Engineer: The surface this antibody Fv covers on SufE, a cysteine desulfuration protein from Micrococcaceae, is mostly loops rich in acidic residues, with a little strand and some helix bearing arginines.

The target sequence is: MHEQERLELLLEFSDNLPEPPERYAGHEDEMEQVIECQTPLFLALEFSDDPDPEVTIIISAPPEAPTTRGFAGVLVEGLSGHSASVILGVPDDMPNQLGLTKALTPLRLRGMTALLGRIKRNITSHQA

The starting binder is: VH: QVQLQESGPGLVKPSETLSLTCTVSGFSGTKNAVHWVRQAPGKGLEWLGVIDYLGVTPYNTPFTSRLTISVDTSKNQFSLKLSSVTAADTAVYYCARLTGYAFEHWGQGTLVTVSS VL: EIVLTQSPDFQSVTPKEKVTITCRASQSIETGLHWYQQKPDQSPKLLIKHASTLQSGIPSRFSGSGSGTDFTLTINSLEAEDAATYYCQQNLNGQATFGQGTKLEIK

This is the structural model for those sequences.
């Protein structure tokens, strides 16, 4: 995939990032801030009632940060709806492997890596 | 109901370290991020930094050399230390929590006076 | 750093009149601007988040508008209890900043 196509795809993911379900209005204490990200970004996970649950990834990210929304959108599109075991199997450095280094600063790559890490941490904590 | 409560000494001598604690209660989650904001008498609000349950601590740039924010997750307590204080550090200190990109929850604030 | 500049710094106002407070950002923050009310010896209270979203429990006489760099807080038909200092605030780029404040007093 060419560099220009990667950037355009990232911006498309930004536009397509689902908003949090309305049930989080009044229940914001169930979302955690991912403070490694440059802008406020909030994360919550929901789990199906199974030994290896299906994981729904819920992210709130402000529209004024399209790059942050874009990498959050990549993670939601790629991971949300998969089983806990599948998501835990994703390499911790997957954001570096996506080839988005030109489109993202090192600080934003660390933010995306941290977001993935928090997703995995939440899954591990739920399984315990 | 989410509640935040600041505590600590109200008087600190110049050149010493200001030390405060924020205790968070009244919610079901344990994955808190707590912000510190201060307000000098008659002045505006100044953001100092944030820490979360993992110990990740971005600081406001001017404070990076003097400010330490820490967390004790077993007690849901978040601590602020500001070293080498002067009279300019006299302020009401607040802890606060973001919800939906804004500071929805604030502690009542605690006045710290820096005086010889 | 994103600087927020409020106008006016101070305004003496008559009850039941419309009050307008502005906040200008040094660079675009789209709709990422929030408004707070602070009464003497009290903590700030969130009024409006994300430029225009009125918080639960806040009277409907309060409204917010704007995007980009120019934002407005409006109080339609001012009440005596609205005497307070008002702050705008933003969180873009990992550093929260506040406007310098606008103090409203009742004539």
């Amino acid at each position: 995939m060419h560099e220009q196509e990667r950037l355009e795809l990232l911006l498309e993911f930004s536009d397509n990032l689902p908003e949090p379900p309305e049930r989080y209005a009044g229940h914001e204490d169930e979302m955690e801030q991912v403070i490694e990200c440059q802008t406020p970004l909030f994360l919550a996970l929901e789990f199906s009632d199974d030994p290896d649950p299906e994981v729904t990834i819920i992210i709130s990210a402000p529209p004024e940060a399209p790059t942050t929304r874009g990498f959050a959108g990549v993670l939601v599109e790629g991971l949300s709806g998969h089983s806990a075991s599948v998501i835990l199997g994703v390499p911790d450095d997957m954001p570096n492997q996506l080839g988005l280094t030109k489109a993202l600063t090192p600080l934003r790559l660390r933010g995306m890596t941290a977001l993935l890490g928090r997703i995995k941490r939440n899954i591990t904590s739920h399984q315990a | 109901q989410v509640q935040l409560q600041e505590s600590g000494p109200g008087l600190v001598k110049p050149s010493e370290t200001l030390s405060l604690t924020c205790t968070v209660s009244g919610f079901s989650g344990t994955k808190n991020a707590v912000h510190w904001v201060r307000q000098a008498p008659g002045k505006g609000l100044e953001w100092l930094g944030v820490i979360d349950y993992l110990g990740v601590t971005p600081y406001n740039t001017p404070f990076t050399s003097r400010l330490t924010i820490s967390v004790d997750t077993s007690k849901n307590q978040f601590s602020l230390k500001l070293s080498s204080v002067t009279a300019a550090d006299t302020a009401v200190y607040y802890c606060a929590r973001l919800t939906g990109y804004a500071f929805e929850h604030w502690g009542q604030g605690t006045l710290v006076t820096v005086s010889s | 750093e994103i600087v927020l500049t409020q106008s006016p710094d101070f305004q003496s106002v008559t009850p039941k009149e419309k009050v307008t407070i502005t906040c200008r950002a040094s660079q675009s923050i789209e709709t990422g601007l929030h408004w707070y009310q602070q009464k003497p010896d009290q903590s700030p209270k969130l009024l409006i988040k994300h430029a225009s979203t009125l918080q639960s429990g806040i009277p409907s006489r309060f409204s917010g508008s704007g995007s980009g760099t120019d934002f407005t807080l409006t109080i339609n038909s001012l009440e005596a209890e609205d005497a307070a200092t008002y702050y705008c605030q933003q969180n873009l780029n990992g550093q929260a900043t506040f406007g310098q404040g606008t103090k409203l007093e009742i004539k």

How do they meet?

Analyst: With each chain numbered sequentially, not by an antibody scheme, VH lies along the target from Glu28 to Phe42 and reaches Ser60 to Pro62, plus the helical Arg118, Arg121 and Asn122. VL meets target Gln38, Pro40, Pro63 and Glu64. All structures and outcomes here come from computation, not from an assay. Each variant is built on and compared with the incumbent, the best design so far.

Engineer: Say we put VH Ala33Ser into the binder. Gain, loss, or no real change in binding?

Analyst: A predicted gain. In CDR-H1, the alanine only grazes target Gln33 and Ile35. Serine adds a hydroxyl that hydrogen bonds to Gln33, probably satisfying a polar partner for little extra bulk. The VL Gly32 backbone also gains a hydrogen bond to target Glu64. This variant becomes the incumbent.

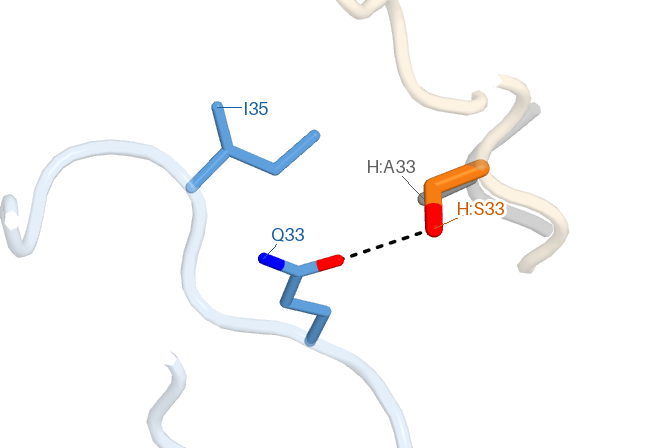
VH Ala33Ser beside target Gln33 and Ile35, with the old side chain gray, the new one orange and target residues blue. Only one of the repeated predictions is pictured each time, with dashes for its possible hydrogen bonds; the text goes by what most predictions agree on, which may be fewer bonds.

Engineer: Would VH Leu54Tyr help or hurt the interaction?

Analyst: Hurt, by the prediction, so leucine stays. This CDR-H2 residue rests against target Arg121, and tyrosine reaches Arg118 as well. Although some contacts appear elsewhere, VH Tyr53 loses its hydrogen bond and packing with target Glu32, and VH Asp52 comes near the like-charged target Glu36. The larger ring may unsettle its neighbors.

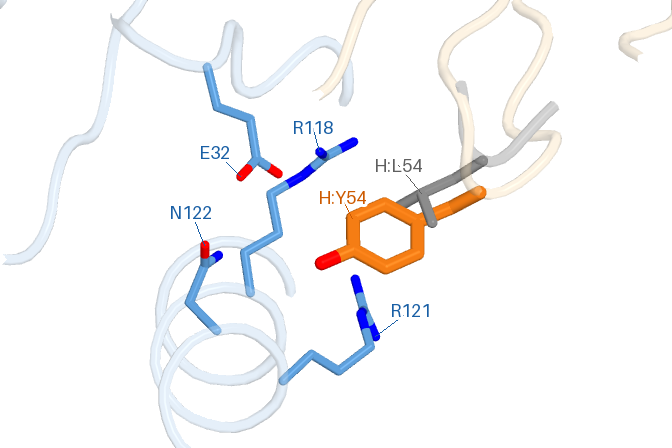
VH Leu54Tyr with target Glu32, Arg118, Arg121 and Asn122.

Engineer: Would VL Glu30Arg compromise the binder's hold?

Analyst: Unlikely; the predicted hold stays about the same. The CDR-L1 glutamate lies against target Glu64. Arginine keeps that contact and adds target Pro66, but forms no salt bridge, and the VL Gly32 backbone bond to Glu64 disappears. These changes may cancel, and the swap is not kept.

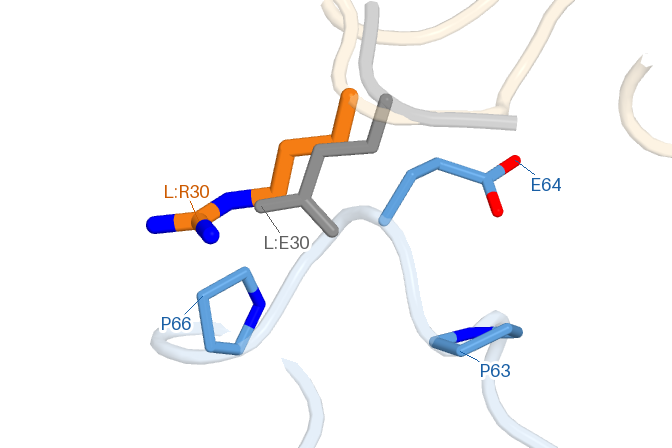
VL Glu30Arg with target Pro63, Glu64 and Pro66.

Engineer: Is binding lost with VH Leu54Asp?

Analyst: Yes, predicted binding declines sharply. Leucine leans on target Arg121, whereas the aspartate variant has no reliable placement from which to read contacts. An acid near arginine sounds attractive, but this result and the tyrosine one suggest that a moderately sized nonpolar side chain fits better.

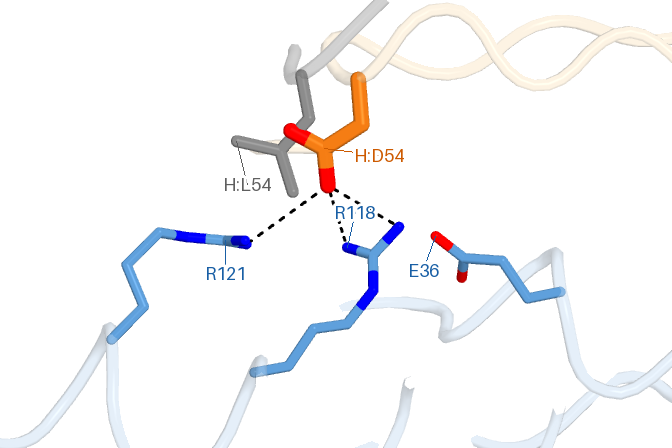
VH Leu54Asp with target Glu36, Arg118 and Arg121.

Engineer: I'm deciding whether to order VH Val56Leu. Does it bind better or worse than the incumbent?

Analyst: Far worse, as modelled. The CDR-H2 valine sits against target Ile35 and Glu36, and with leucine the arrangement of the complex becomes uncertain. Both are hydrophobic, so shape is the likelier problem: leucine reaches farther and branches differently.

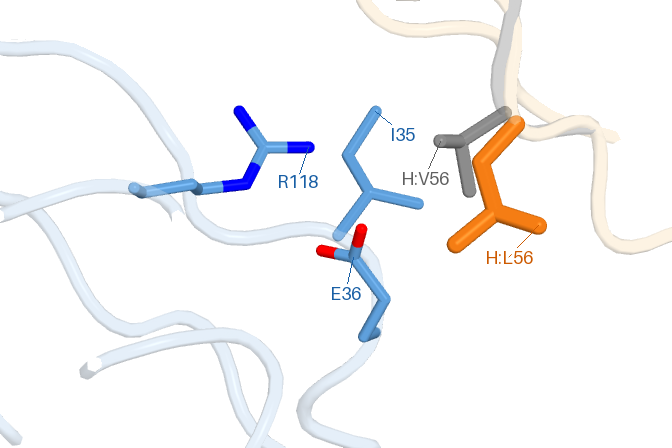
VH Val56Leu laid onto the earlier design's pose, with target Ile35, Glu36 and Arg118.

Engineer: Evaluate the effect of VH Leu98Tyr on affinity.

Analyst: Predicted affinity decreases greatly. In CDR-H3, leucine covers a nonpolar patch formed by target Pro40 and Phe42. The tyrosine variant yields no trustworthy pose, perhaps because that space cannot take a long, rigid ring with a polar tip. The incumbent stands.

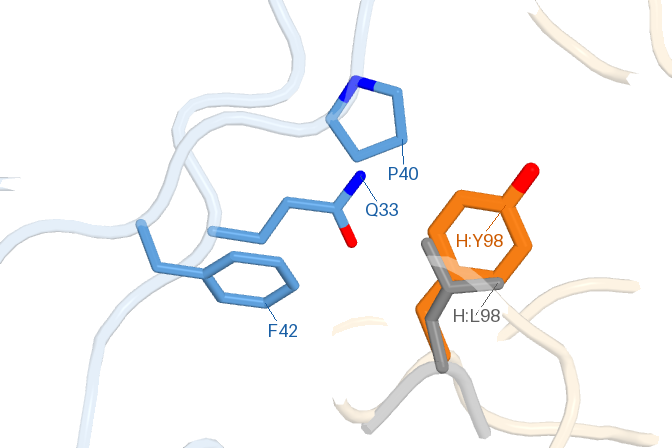
VH Leu98Tyr with target Gln33, Pro40 and Phe42.

Engineer: Say we introduce VH Gly29Asn + VH Thr99Asn + VH Tyr101Phe. Gain, loss, or no real change?

Analyst: A computed gain, and all three carry forward. In CDR-H1, Gly29 has no stable partner, while asparagine touches target Glu30 and hydrogen bonds to its backbone. In CDR-H3, Thr99 only brushes target Glu28, while asparagine bonds to the backbone of target Gly26, Glu28 and Asp29. Neutral amides plausibly suit this acidic loop because they donate hydrogen bonds without adding negative charge.

VH Phe101 gives up the tyrosine's hydrogen bonds to target Ser60 and Ala61, but still packs against both, along with Phe42 and Pro62, and adds Pro40. Nearby, the VH Gly100 backbone bonds to target Glu28, and VH His105 to target Asp29. Since the swaps come together, none can take the credit alone.

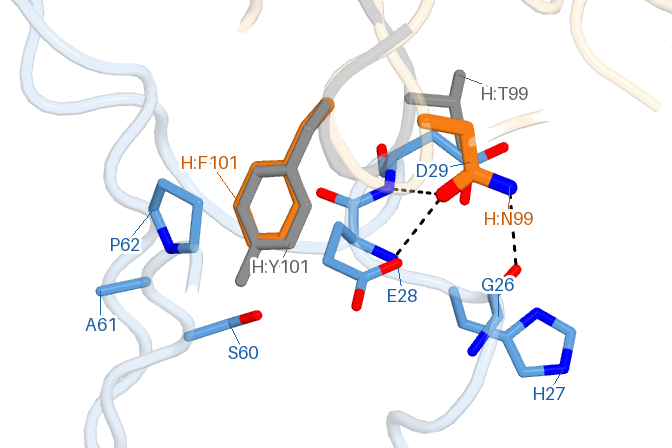
VH Tyr101Phe + VH Thr99Asn with target Gly26 to Asp29 and Ser60 to Pro62.

Engineer: Would VH Pro58Ala + VL Gly32Ala help or hurt?

Analyst: They are predicted to help, making a new incumbent. In CDR-H2, replacing proline thins the contact with target Ile35. In CDR-L1, alanine keeps glycine's backbone bond to target Glu64 and adds packing against it. VL Leu92 trades packing for a backbone bond with target Thr39, while VL Asn91 leaves target Pro40 and VH Asp52 nears target Glu36. The added VL methyl may fill a small gap, but the two swaps' effects cannot be separated.

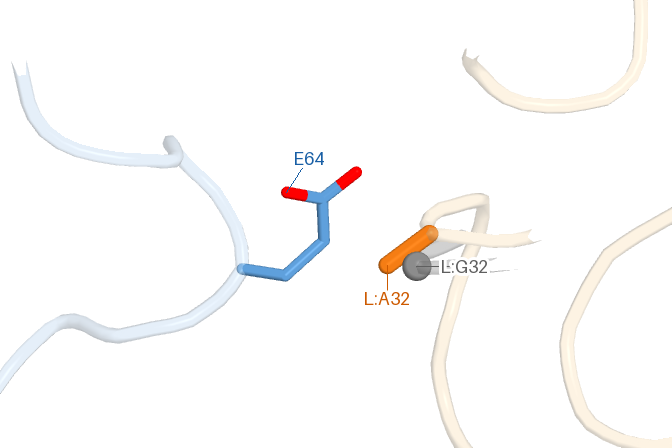
VL Gly32Ala with target Glu64.

Engineer: Would VH Asp52Asn + VL Gly94Asp compromise the hold?

Analyst: Yes, the hold is expected to weaken. In CDR-H2, asparagine still touches target Ile35 and removes the like-charge pairing with Glu36, but forfeits the salt bridge to Arg118. In CDR-L3, aspartate turns a glancing contact with target Gln38 into packing and a bond between backbones, while VL Leu92 loses its bond to target Thr39. The missing salt bridge is a plausible cause, though not an isolated one. Neither swap stays.

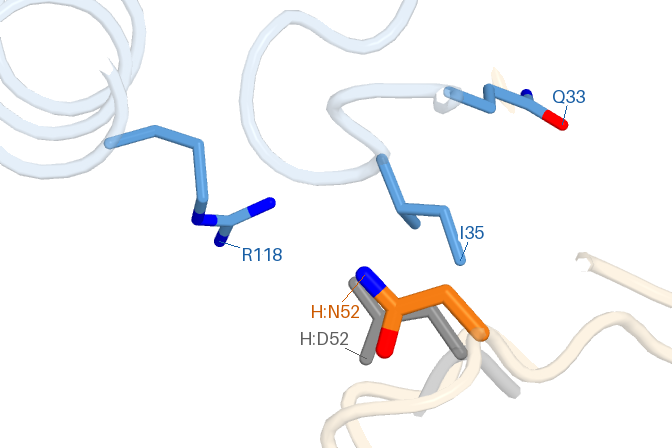
VH Asp52Asn with target Gln33, Ile35 and Arg118.

Engineer: Is binding lost with VH Asp52Tyr?

Analyst: Yes, computed binding falls steeply. Aspartate touches target Ile35 and pairs with Arg118, while the tyrosine variant cannot be placed with confidence. Both replacements at this position remove the charge, which suggests it matters, and tyrosine may add crowding too.

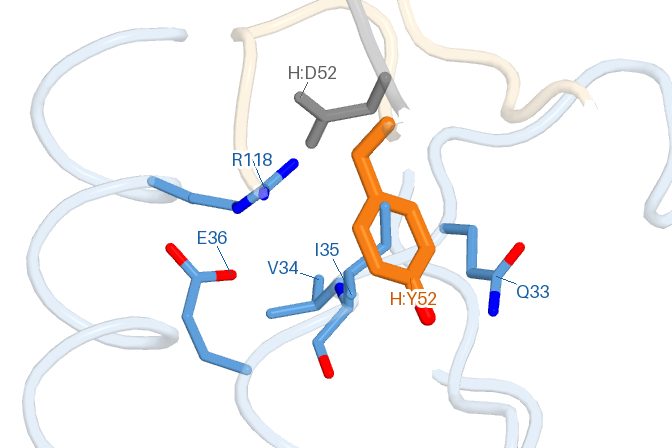
VH Asp52Tyr laid onto the earlier design's pose, with target Gln33 to Glu36 and Arg118.

Engineer: If I order VH Leu98Thr + VL His50Tyr, should I expect better or worse binding than the incumbent's?

Analyst: Much worse, the prediction says. Threonine gives up leucine's packing against target Pro40 and Phe42 and merely skims Gln33. In CDR-L2, histidine's faint contact with target Glu64 gives way to a tyrosine with no consistent partner. VH Ser33 also loses its bond to target Gln33. The VL swap may contribute, but threonine looks too short and polar for the patch where tyrosine seems too large.

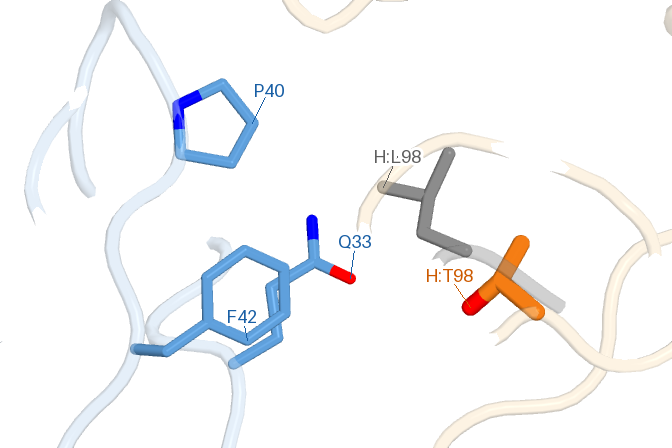
VH Leu98Thr with target Gln33, Pro40 and Phe42.

Engineer: Evaluate VH Arg97His + VL Ile29Arg for affinity.

Analyst: Modelled affinity drops substantially, so neither is kept. The CDR-H3 arginine hydrogen bonds to the backbone of target Asp29, whereas the shorter histidine only rests against that residue. VH Phe27 loses target Asp29, and VH Leu98 loses target Pro40. The CDR-L1 position scarcely reaches target Glu64 with either side chain. The contacts point toward the VH swap, but a charge replacing isoleucine could also disturb the VL loop.

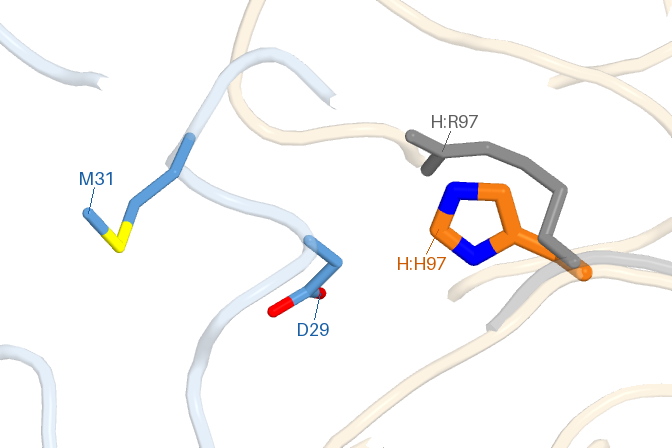
VH Arg97His with target Asp29 and Met31.

Engineer: Say we put VL Glu30Arg into the present incumbent. Gain, loss, or no real change?

Analyst: Again no real change is predicted. Arginine retains the contact with target Glu64 and adds Pro66, and VL His50 now packs against Glu64 too. Opposite charges still form no salt bridge here, and glutamate stays.

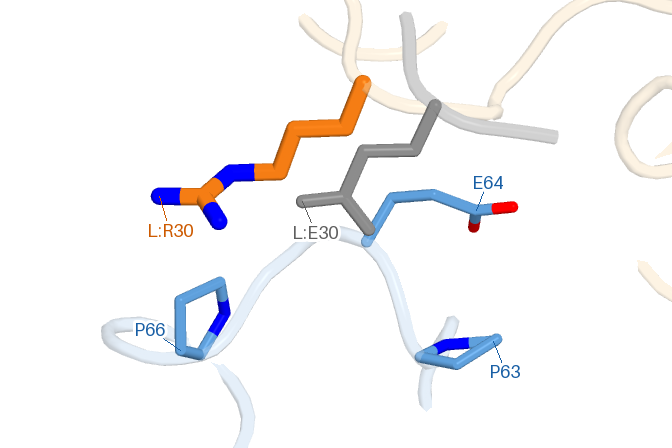
VL Glu30Arg beside target Pro63, Glu64 and Pro66.

Engineer: Would VH Gly100Asp help or hurt?

Analyst: It is predicted to hurt badly. The backbone bond from this CDR-H3 position to target Glu28 survives, but a carboxylate now sits near that glutamate. VH Arg97 and VH Asn99 both lose their bonds to the target Asp29 backbone. Repulsion, or the loss of glycine's flexibility, probably shifts the loop, and a new salt bridge from VH Lys31 to target Glu32 does not compensate.

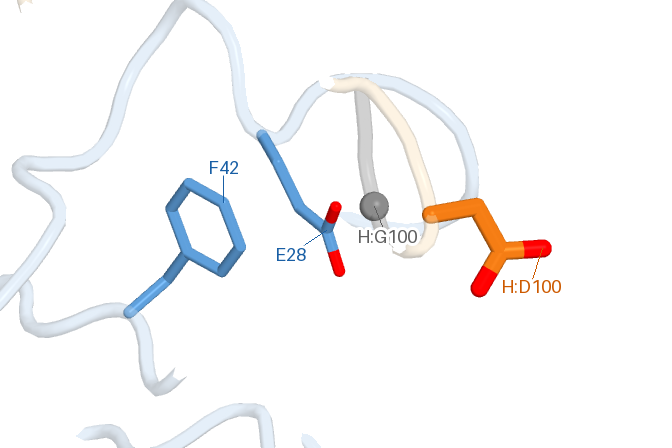
VH Gly100Asp with target Glu28 and Phe42.

Engineer: Would VL Ala32Val compromise the hold?

Analyst: Yes, severely, according to the prediction. Alanine lies against target Glu64 and bonds to it through the backbone, while valine leaves no dependable pose. There may be room for a methyl group here but not for a branched side chain. Alanine remains.

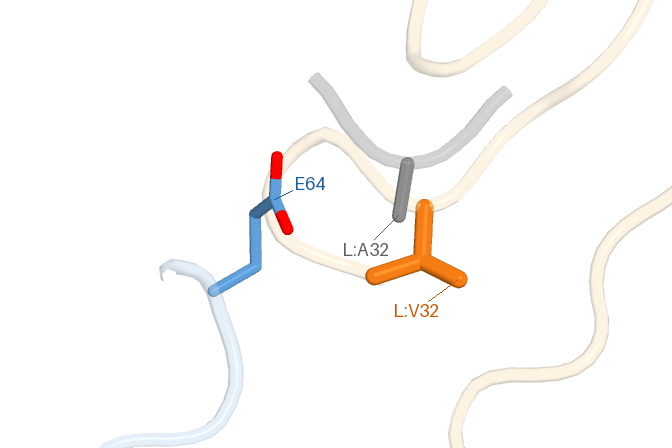
VL Ala32Val with target Glu64.

Engineer: Is binding lost with VH Phe27Leu + VH Leu54Gln + VH Phe101Leu?

Analyst: Yes, predicted binding declines heavily, and the binder sits differently. VH position 27, in CDR-H1, loses target Asp29. VH position 54 moves from target Arg121 to Gly81 and His82, and VH position 101 leaves the patch around target Phe42 for Thr124 and Gln127. The aromatic rings may help anchor the original pose, but no single swap can be blamed. The incumbent is unchanged.

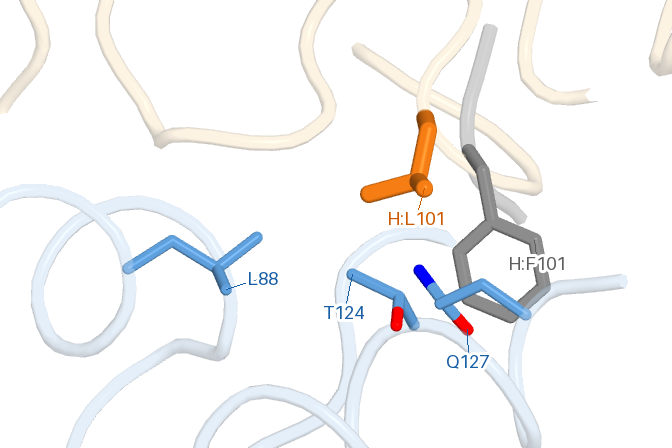
VH Phe101Leu, with the old binder laid onto the new pose, beside target Leu88, Thr124 and Gln127.

Engineer: I'm considering ordering VH Asn32Leu. Better or worse than the incumbent?

Analyst: Better; predicted binding improves, and the swap is kept. Neither side chain at this CDR-H1 position makes lasting contact with the target. VH Asn29 shifts its hydrogen bond from the backbone of target Glu30 to that of Met31, and VH Asp52 is no longer close to target Glu36. An effect on loop shape is possible, but direct contacts do not explain the gain.

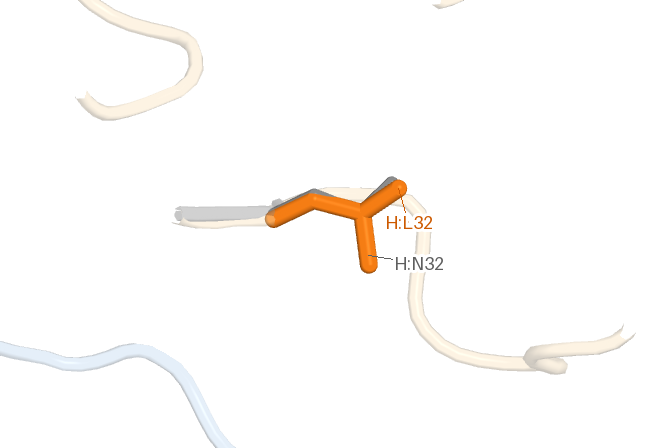
VH Asn32Leu, with no target residue close enough to be drawn.

Engineer: Which design is best overall?

Analyst: This last incumbent, which has a confidently modelled interface and is predicted to bind far better than the start. It carries VH Gly29Asn + VH Asn32Leu + VH Ala33Ser + VH Pro58Ala + VH Thr99Asn + VH Tyr101Phe + VL Gly32Ala.

Its sequence is: VH: QVQLQESGPGLVKPSETLSLTCTVSGFSNTKLSVHWVRQAPGKGLEWLGVIDYLGVTAYNTPFTSRLTISVDTSKNQFSLKLSSVTAADTAVYYCARLNGFAFEHWGQGTLVTVSS VL: EIVLTQSPDFQSVTPKEKVTITCRASQSIETALHWYQQKPDQSPKLLIKHASTLQSGIPSRFSGSGSGTDFTLTINSLEAEDAATYYCQQNLNGQATFGQGTKLEIK

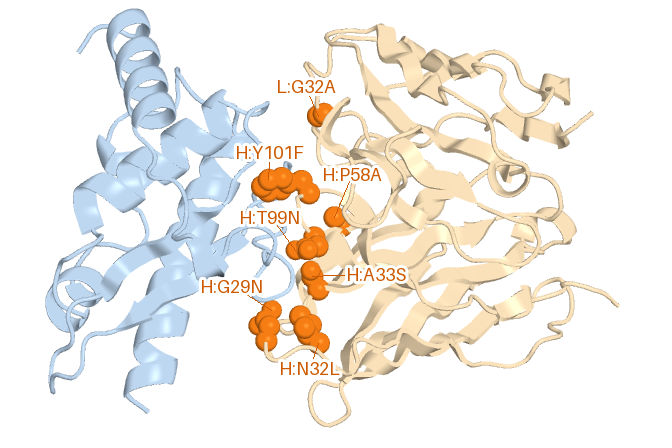
The whole final complex, with the target pale blue, the binder pale orange and side chains that differ from the start as orange spheres.

Engineer: What does this target want from a binder?

Analyst: The predictions favor hydrogen bond donors along the target loop from Gly26 to Gln33: VH Asn29, Ser33, Arg97 and Asn99, though only the serine's effect is isolated. They favor well-fitted nonpolar groups, with VH Leu98 and Phe101 around target Phe42, VH Val56 on target Ile35, and VH Leu54 on target Arg121. They also prefer VH Asp52 opposite target Arg118, a small VL Ala32 against target Glu64, and VH Leu32 away from direct contact. VL position 30 tolerates glutamate or arginine.

They argue against aspartate at VH 54 or 100, against removing the charge at VH 52, and against extra bulk at VH 52, 54, 56 and 98 or VL 32.